The target was human ferredoxin-fold anticodon-binding domain-containing protein 1 (FDXACB1).

Target sequence: LYPPCYVHDVSFWIDQKKGFDELEFHTVARAVSQDTIISIQFLSRFQHPKTQQVSLCYRLTYQTCDKALTQQQVASMQSQFRKEIQQHLYVIPR

Starting nanobody, numbered sequentially along the chain: QVQLQESGGGLVQPGGSLRLSCAASGFTFSSYAMYWVRQAPEKGLEWVSTISSSGSTIYYKDSVKGRFTVSRDNAKNTLYLQMNSLKPEDAAQYYCARVTYEYTRTGSTYEVTWTFDYRGQGTQVTVSS

Backbone model:
Amino acid sequence: LYPPCYVHDVSFWIDQKKGFDELEFHTVARAVSQDTIISIQFLSRFQHPKTQQVSLCYRLTYQTCDKALTQQQVASMQSQFRKEIQQHLYVIPR
Amino acid sequence: QVQLQESGGGLVQPGGSLRLSCAASGFTFSSYAMYWVRQAPEKGLEWVSTISSSGSTIYYKDSVKGRFTVSRDNAKNTLYLQMNSLKPEDAAQYYCARVTYEYTRTGSTYEVTWTFDYRGQGTQVTVSS
């Protein structure tokens, strides 16, 4: 039997002047979680009708094959990931 | 066609320093984030450091923070790893790798996954007391 799988979504507004570097996004995810995030799924793009700001939403799936994760450990990784993308990709969490 | 050539390894005493290089060819080096990874005889492949395509975003494995510095020179298509204060647990074959990802569509959504894309023979770092 496989260990439990945890799913968390992340949404954020991008800086359209700087653009969104998807490779950097994945780099940050790897650095924060090492091998624990096993997939990252793009879910949606939303453009605000008044401000024209663009937000993106991604789904992160956390699981390991060789140790059990707790919900608290995953929540900590998700929190750190949200902080790191804000700092390095100049996004604003939603 | 993608080539990655690691160099700069060697034998050092604990506390010593080495500078590794990775020469890249056959692709647009400046468009790829890069990894340093390592493999010790009794362990699998272990991530060490990541550097973004521009070099502006850098991450390290906790055990090497403060001791290792990754950098890149996109004009010379070269990735570097400066290793200071080397410890016996750092002994390994070191590889550089491209950060790659795969893109799949599931209905109206997309899924992106990533892997290490290493191609070179690596360079050996040996730390002996």

All structures and binding effects described here were computed, not measured.

## Design 1

Predicted binding with E102T/Y110R/E111T stayed as poor as that of the starting nanobody, the initial baseline. These substitutions removed two acids from the binder's CDR3 loop and added an arginine. Neither molecule settled into a reliable position on the target, so there were no contacts to compare.

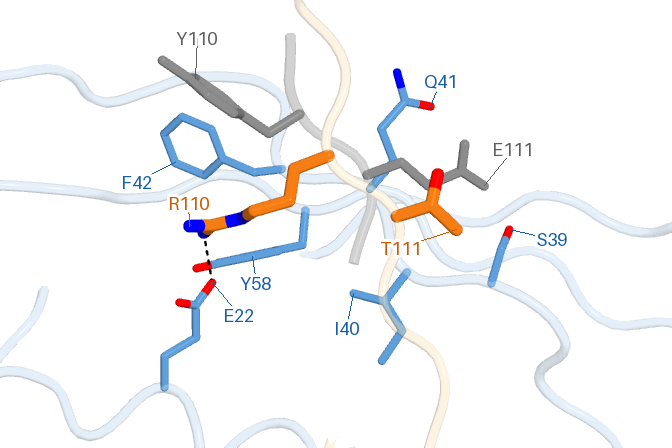
Y110R/E111T near target E22, Q41 and F42, with old side chains in gray, new ones in orange and target residues in blue. The close-ups each come from a single predicted structure, whose polar contacts are dashed; the discussion ignores those that don't recur across predictions.

## Design 2

Y110R/E111T/D117Q, when placed in the baseline, seemed inconsequential for modelled binding. CDR3 again became more positive, this time losing the acid at 117 instead of 102, but its placement remained uncertain.

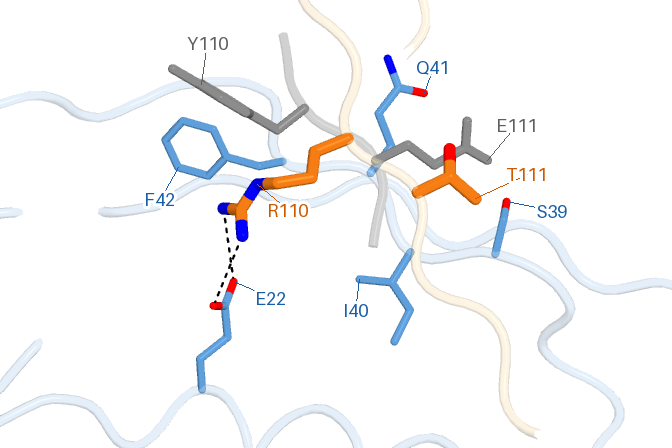
Y110R/E111T with target E22 and S39 through F42.

## Design 3

The computed outcome for S53Y/V112A, compared with the baseline, was a wash. An aromatic ring in CDR2 and a smaller side chain in CDR3 produced no well-defined complex.

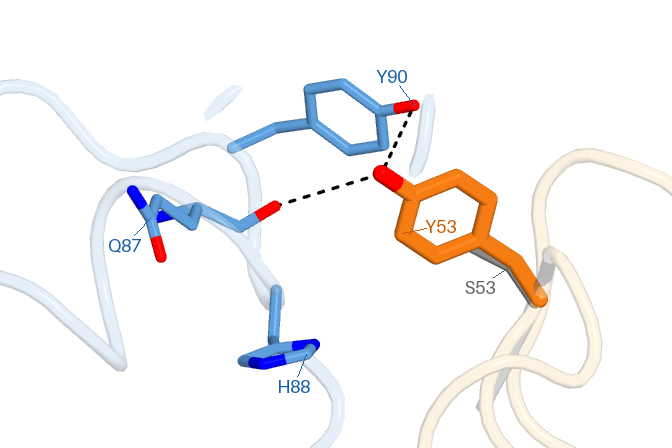
S53Y with target Q87, H88 and Y90, the old binder overlaid on the new pose.

## Design 4

The Y110R/V112S variant was expected to bind as poorly as the baseline. It paired the CDR3 arginine with a small polar residue, and again no contacts could be trusted.

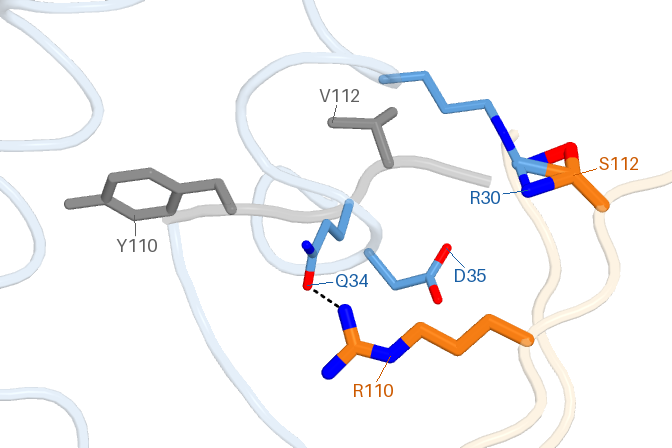
Y110R/V112S with target R30, Q34 and D35, the old binder overlaid on the new pose.

## Design 5

Swapped into the baseline, S52N/V99D/T109V/V112A did not alter predicted binding. An amide in CDR2, together with an acid and altered hydrophobic side chains in CDR3, left the binding mode unresolved. The starting nanobody remained the baseline.

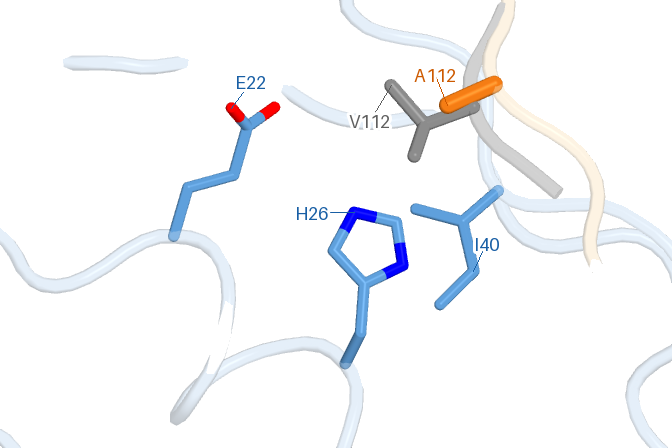
V112A with target E22, H26 and I40.

## Design 6

Predicted binding with S53K/Y110R/E111T improved, and a defined interface appeared. In CDR2, K53 formed a salt bridge with target D21. In CDR3, R110 formed another with target E22, rested against target F42 and made a backbone hydrogen bond to it. Binder T111 only grazed the target strand at S39, I40 and Q41.

The two positive side chains plausibly suited these neighboring target acids. Y110R/E111T had not sufficed in designs 1 and 2, which hinted at a role for K53, but those designs carried other changes too. All three substitutions entered the baseline.

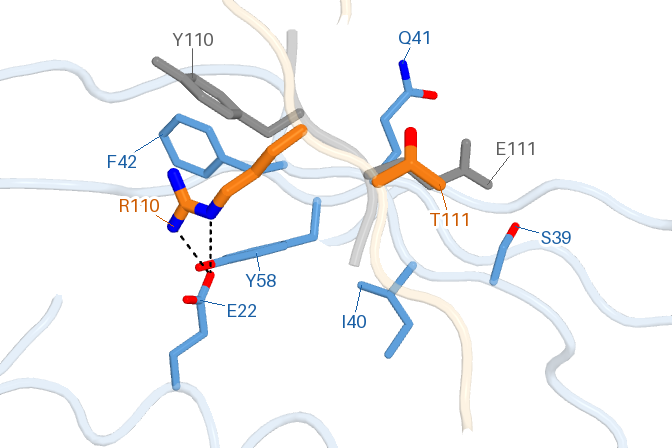
Y110R/E111T with target E22, S39 through F42, and Y58.

## Design 7

T57Q/V99L/T111W/W114R/F116W appeared unfavorable to modelled binding, and the complex lost its definition. In the baseline, binder T57 had hydrogen-bonded to target H88, V99 had touched target L23, and F116 had leaned on target R30. Binder W114 had lain against target H26, R30 and I40.

Arginine at 114 may have put a positive charge beside target R30, and the new tryptophans may have crowded the interface. No single cause could be separated out, and the set was dropped.

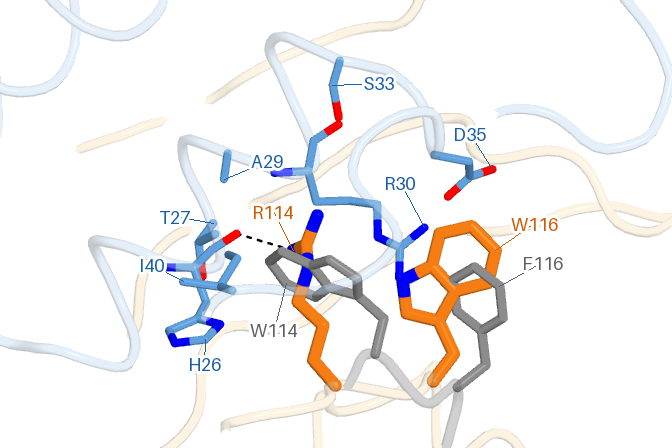
W114R/F116W with target residues including H26, R30, D35 and I40.

## Design 8

Against the baseline, the computed outcome for Y35Q/K53Y/T111R/V112Y was a loss, with no dependable placement. Binder Y35, in CDR1, had hydrogen-bonded to target R30, and K53 had paired with target D21. Binder V112 had touched target H26 while its backbone bonded to target I40. Larger residues at 111 and 112 might have disturbed that backbone pairing, though the other changes could equally have mattered. The baseline stood.

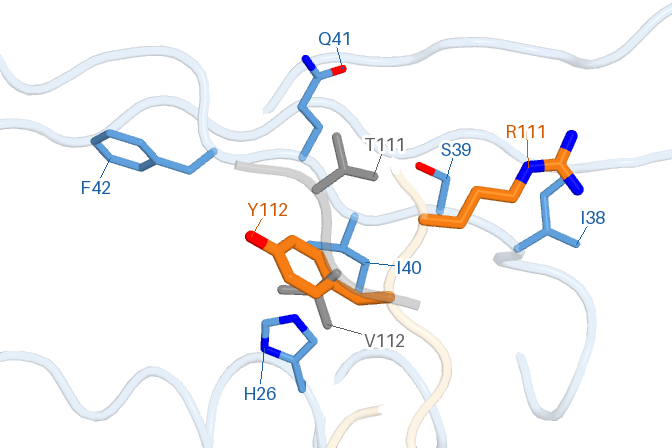
T111R/V112Y with target H26 and I38 through F42.

## Design 9

The K53S/V99D/E102T/R105Y/T106E variant was predicted to bind far more tightly than the baseline. Binder V99 had touched target L23, whereas D99 formed a salt bridge with target R30, despite lying near the like-charged target D35. Binder S53 gave up the bridge to target D21 and only brushed the adjoining helix. CDR3 positions 102, 105 and 106 made no lasting target contact before or after.

The surrounding contacts shifted too. Binder S52 gained a hydrogen bond to target E24 and joined binder A33 against target T27, while binder Y35 and W47 left target R30 and A31, respectively. The new salt bridge was an attractive explanation, but this rearrangement or a change in loop shape could have contributed. All five substitutions were carried forward.

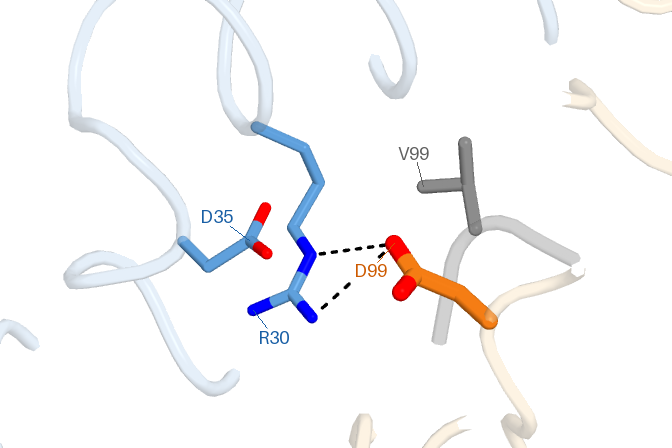
V99D with target R30 and D35, the old binder overlaid on the new pose.

## Design 10

Introduced into the baseline, S53R/F116Y left predicted binding about the same. Binder R53 restored a salt bridge to target D21, and Y116 hydrogen-bonded to target D35, where F116 no longer had a stable contact. Binder Y35 and W47 regained their earlier contacts, but A33 and S52 lost their recent ones. The gains and losses may have cancelled, so a new bond was best judged alongside the rest of the interface. Neither substitution was kept.

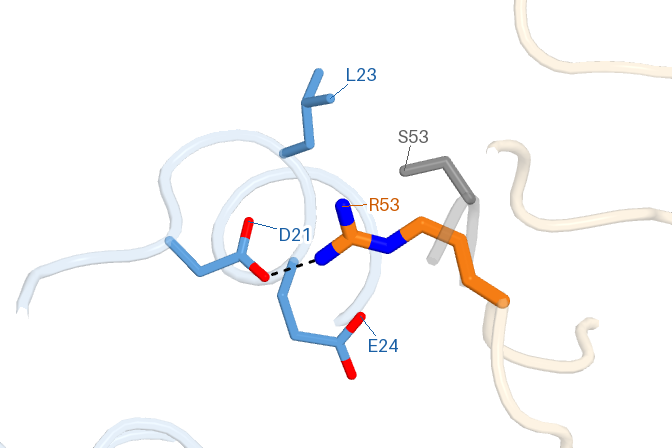
S53R with target D21, L23 and E24.

## Design 11

Predicted binding with A33Y/Y105V/V112A worsened greatly, and no reliable complex remained. Binder A33, in CDR1, had sat against target T27, where a tyrosine may not have fitted. Binder V112 had touched target H26 and I40, while Y105 had no consistent partner. Crowding at 33 was plausible but was not tested alone, and the baseline was retained.

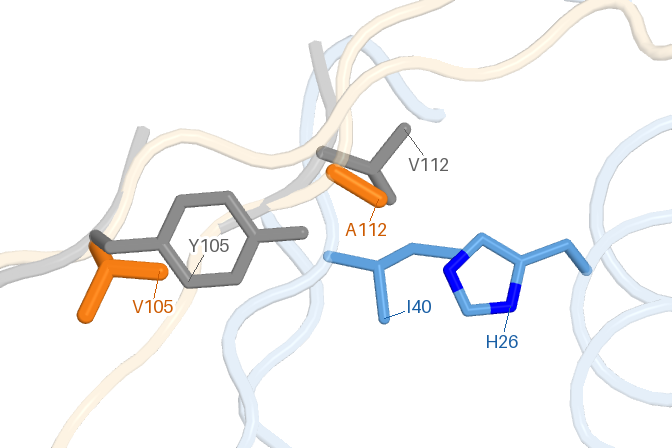
Y105V/V112A with target H26 and I40.

## Design 12

S53Y/V112A, when placed in the baseline, seemed favorable to modelled binding. Where serine had scarcely reached the target, Y53 hydrogen-bonded to target D21 and lay across D21, L23 and E24. Tyrosine offered both a hydroxyl for the acid and a broad ring for packing. Binder A112 lost valine's packing against target H26 and I40 but kept the backbone bond to I40. Elsewhere, binder Y103 gained a hydrogen bond to target E22, and A33 left target T27.

The same pair had done nothing in design 3, suggesting that its benefit depended on an interface established by other residues. Both substitutions joined the baseline.

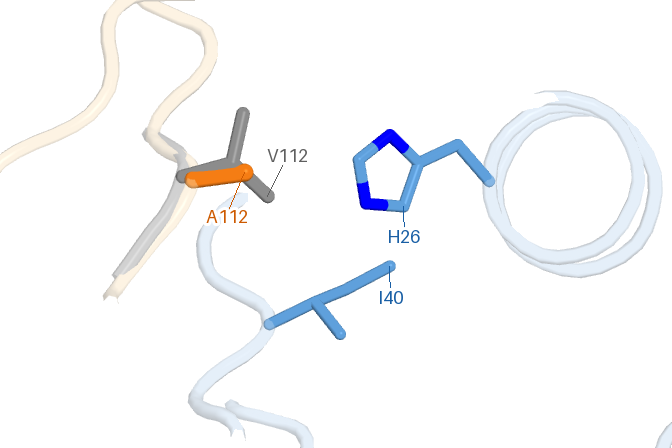
V112A with target H26 and I40.

## Design 13

The computed outcome for Y53S/T109V/D117Q, relative to the baseline, was a loss. Binder S53 kept none of tyrosine's contacts, binder S52 and S54 lost their hydrogen bonds to target E24, and S52 also left target T27.

In CDR3, V109 packed against target Q41 and L43, which threonine had only skimmed, while position 117 stayed unengaged. Framework W47 gained contact with target A31, Q34 and D35. The added packing apparently did not make up for the loosened CDR2, and the set was discarded.

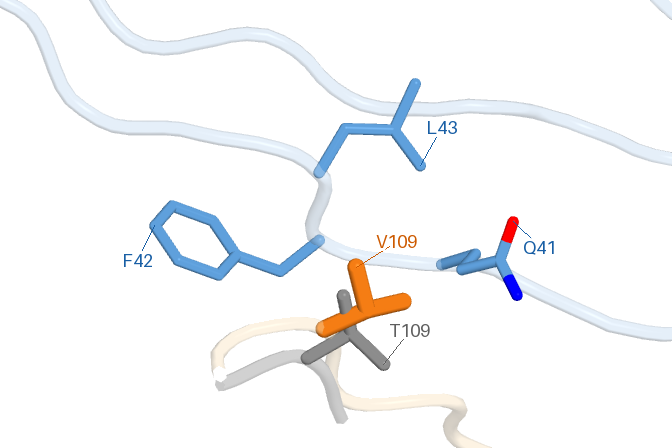
T109V with target Q41, F42 and L43.

## Design 14

The T109V/T115S/D117Q variant was expected to bind slightly less tightly than the baseline. Binder V109 rested on target Q41, T111 gained a hydrogen bond to that residue, and Q117 just reached target D35. Binder position 115 had no persistent contact either way.

These contacts did not explain the small decline. It was milder than in design 13, which shared T109V/D117Q, consistent with a benefit from keeping Y53. The baseline was unchanged.

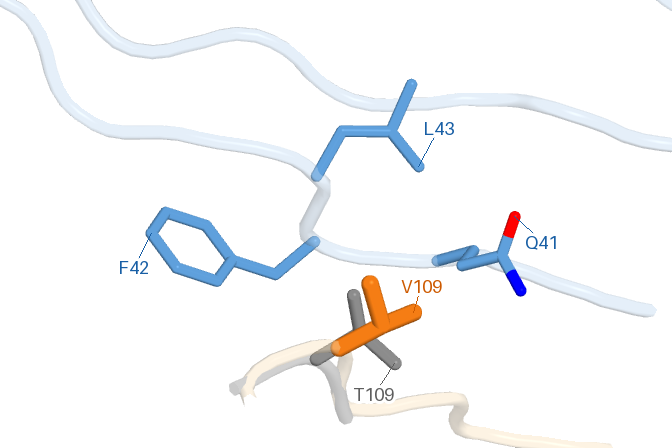
T109V beside target Q41, F42 and L43.

## What the predictions favored

Design 12 was the best overall, with predicted binding far better than that of the starting nanobody and a confidently modelled interface. It carried S53Y/V99D/E102T/R105Y/T106E/Y110R/E111T/V112A.

Final sequence: QVQLQESGGGLVQPGGSLRLSCAASGFTFSSYAMYWVRQAPEKGLEWVSTISYSGSTIYYKDSVKGRFTVSRDNAKNTLYLQMNSLKPEDAAQYYCARDTYTYTYEGSTRTATWTFDYRGQGTQVTVSS

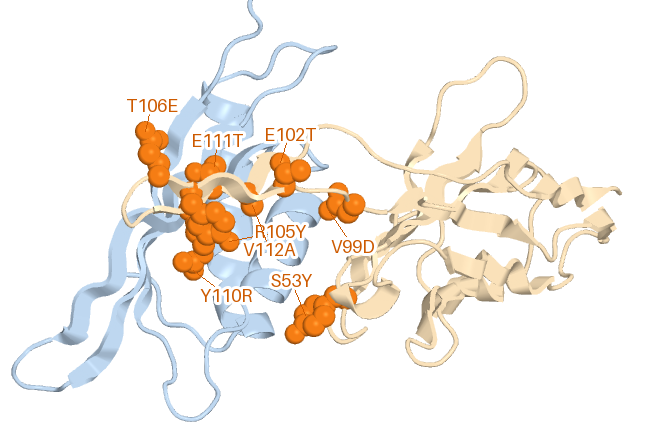
The final complex, with the target in pale blue, the binder in pale orange and side chains that differ from the start as orange spheres.

In CDR2, the predictions favored hydrogen-bond donors facing the target's acids: small hydroxyl residues at 52, 54, 56 and 57 around target E24, and tyrosine at 53 against target D21. Binder Y59 added packing on target A31 and V32 and hydrogen bonds to target E84 and H88.

In CDR3, they favored complementary charges, with D99 facing target R30 and R110 facing target E22, supported by binder Y103. The backbones of binder 110, 112 and 114 paired with target F42, I40 and I38, respectively. Alanine sufficed at 112, while the large ring of W114 covered target H26, R30 and I40.

The changes to avoid, each seen only in combination with others, were bulky residues at binder 33, 111 or 112, arginine in place of W114, and a return from Y53 to serine.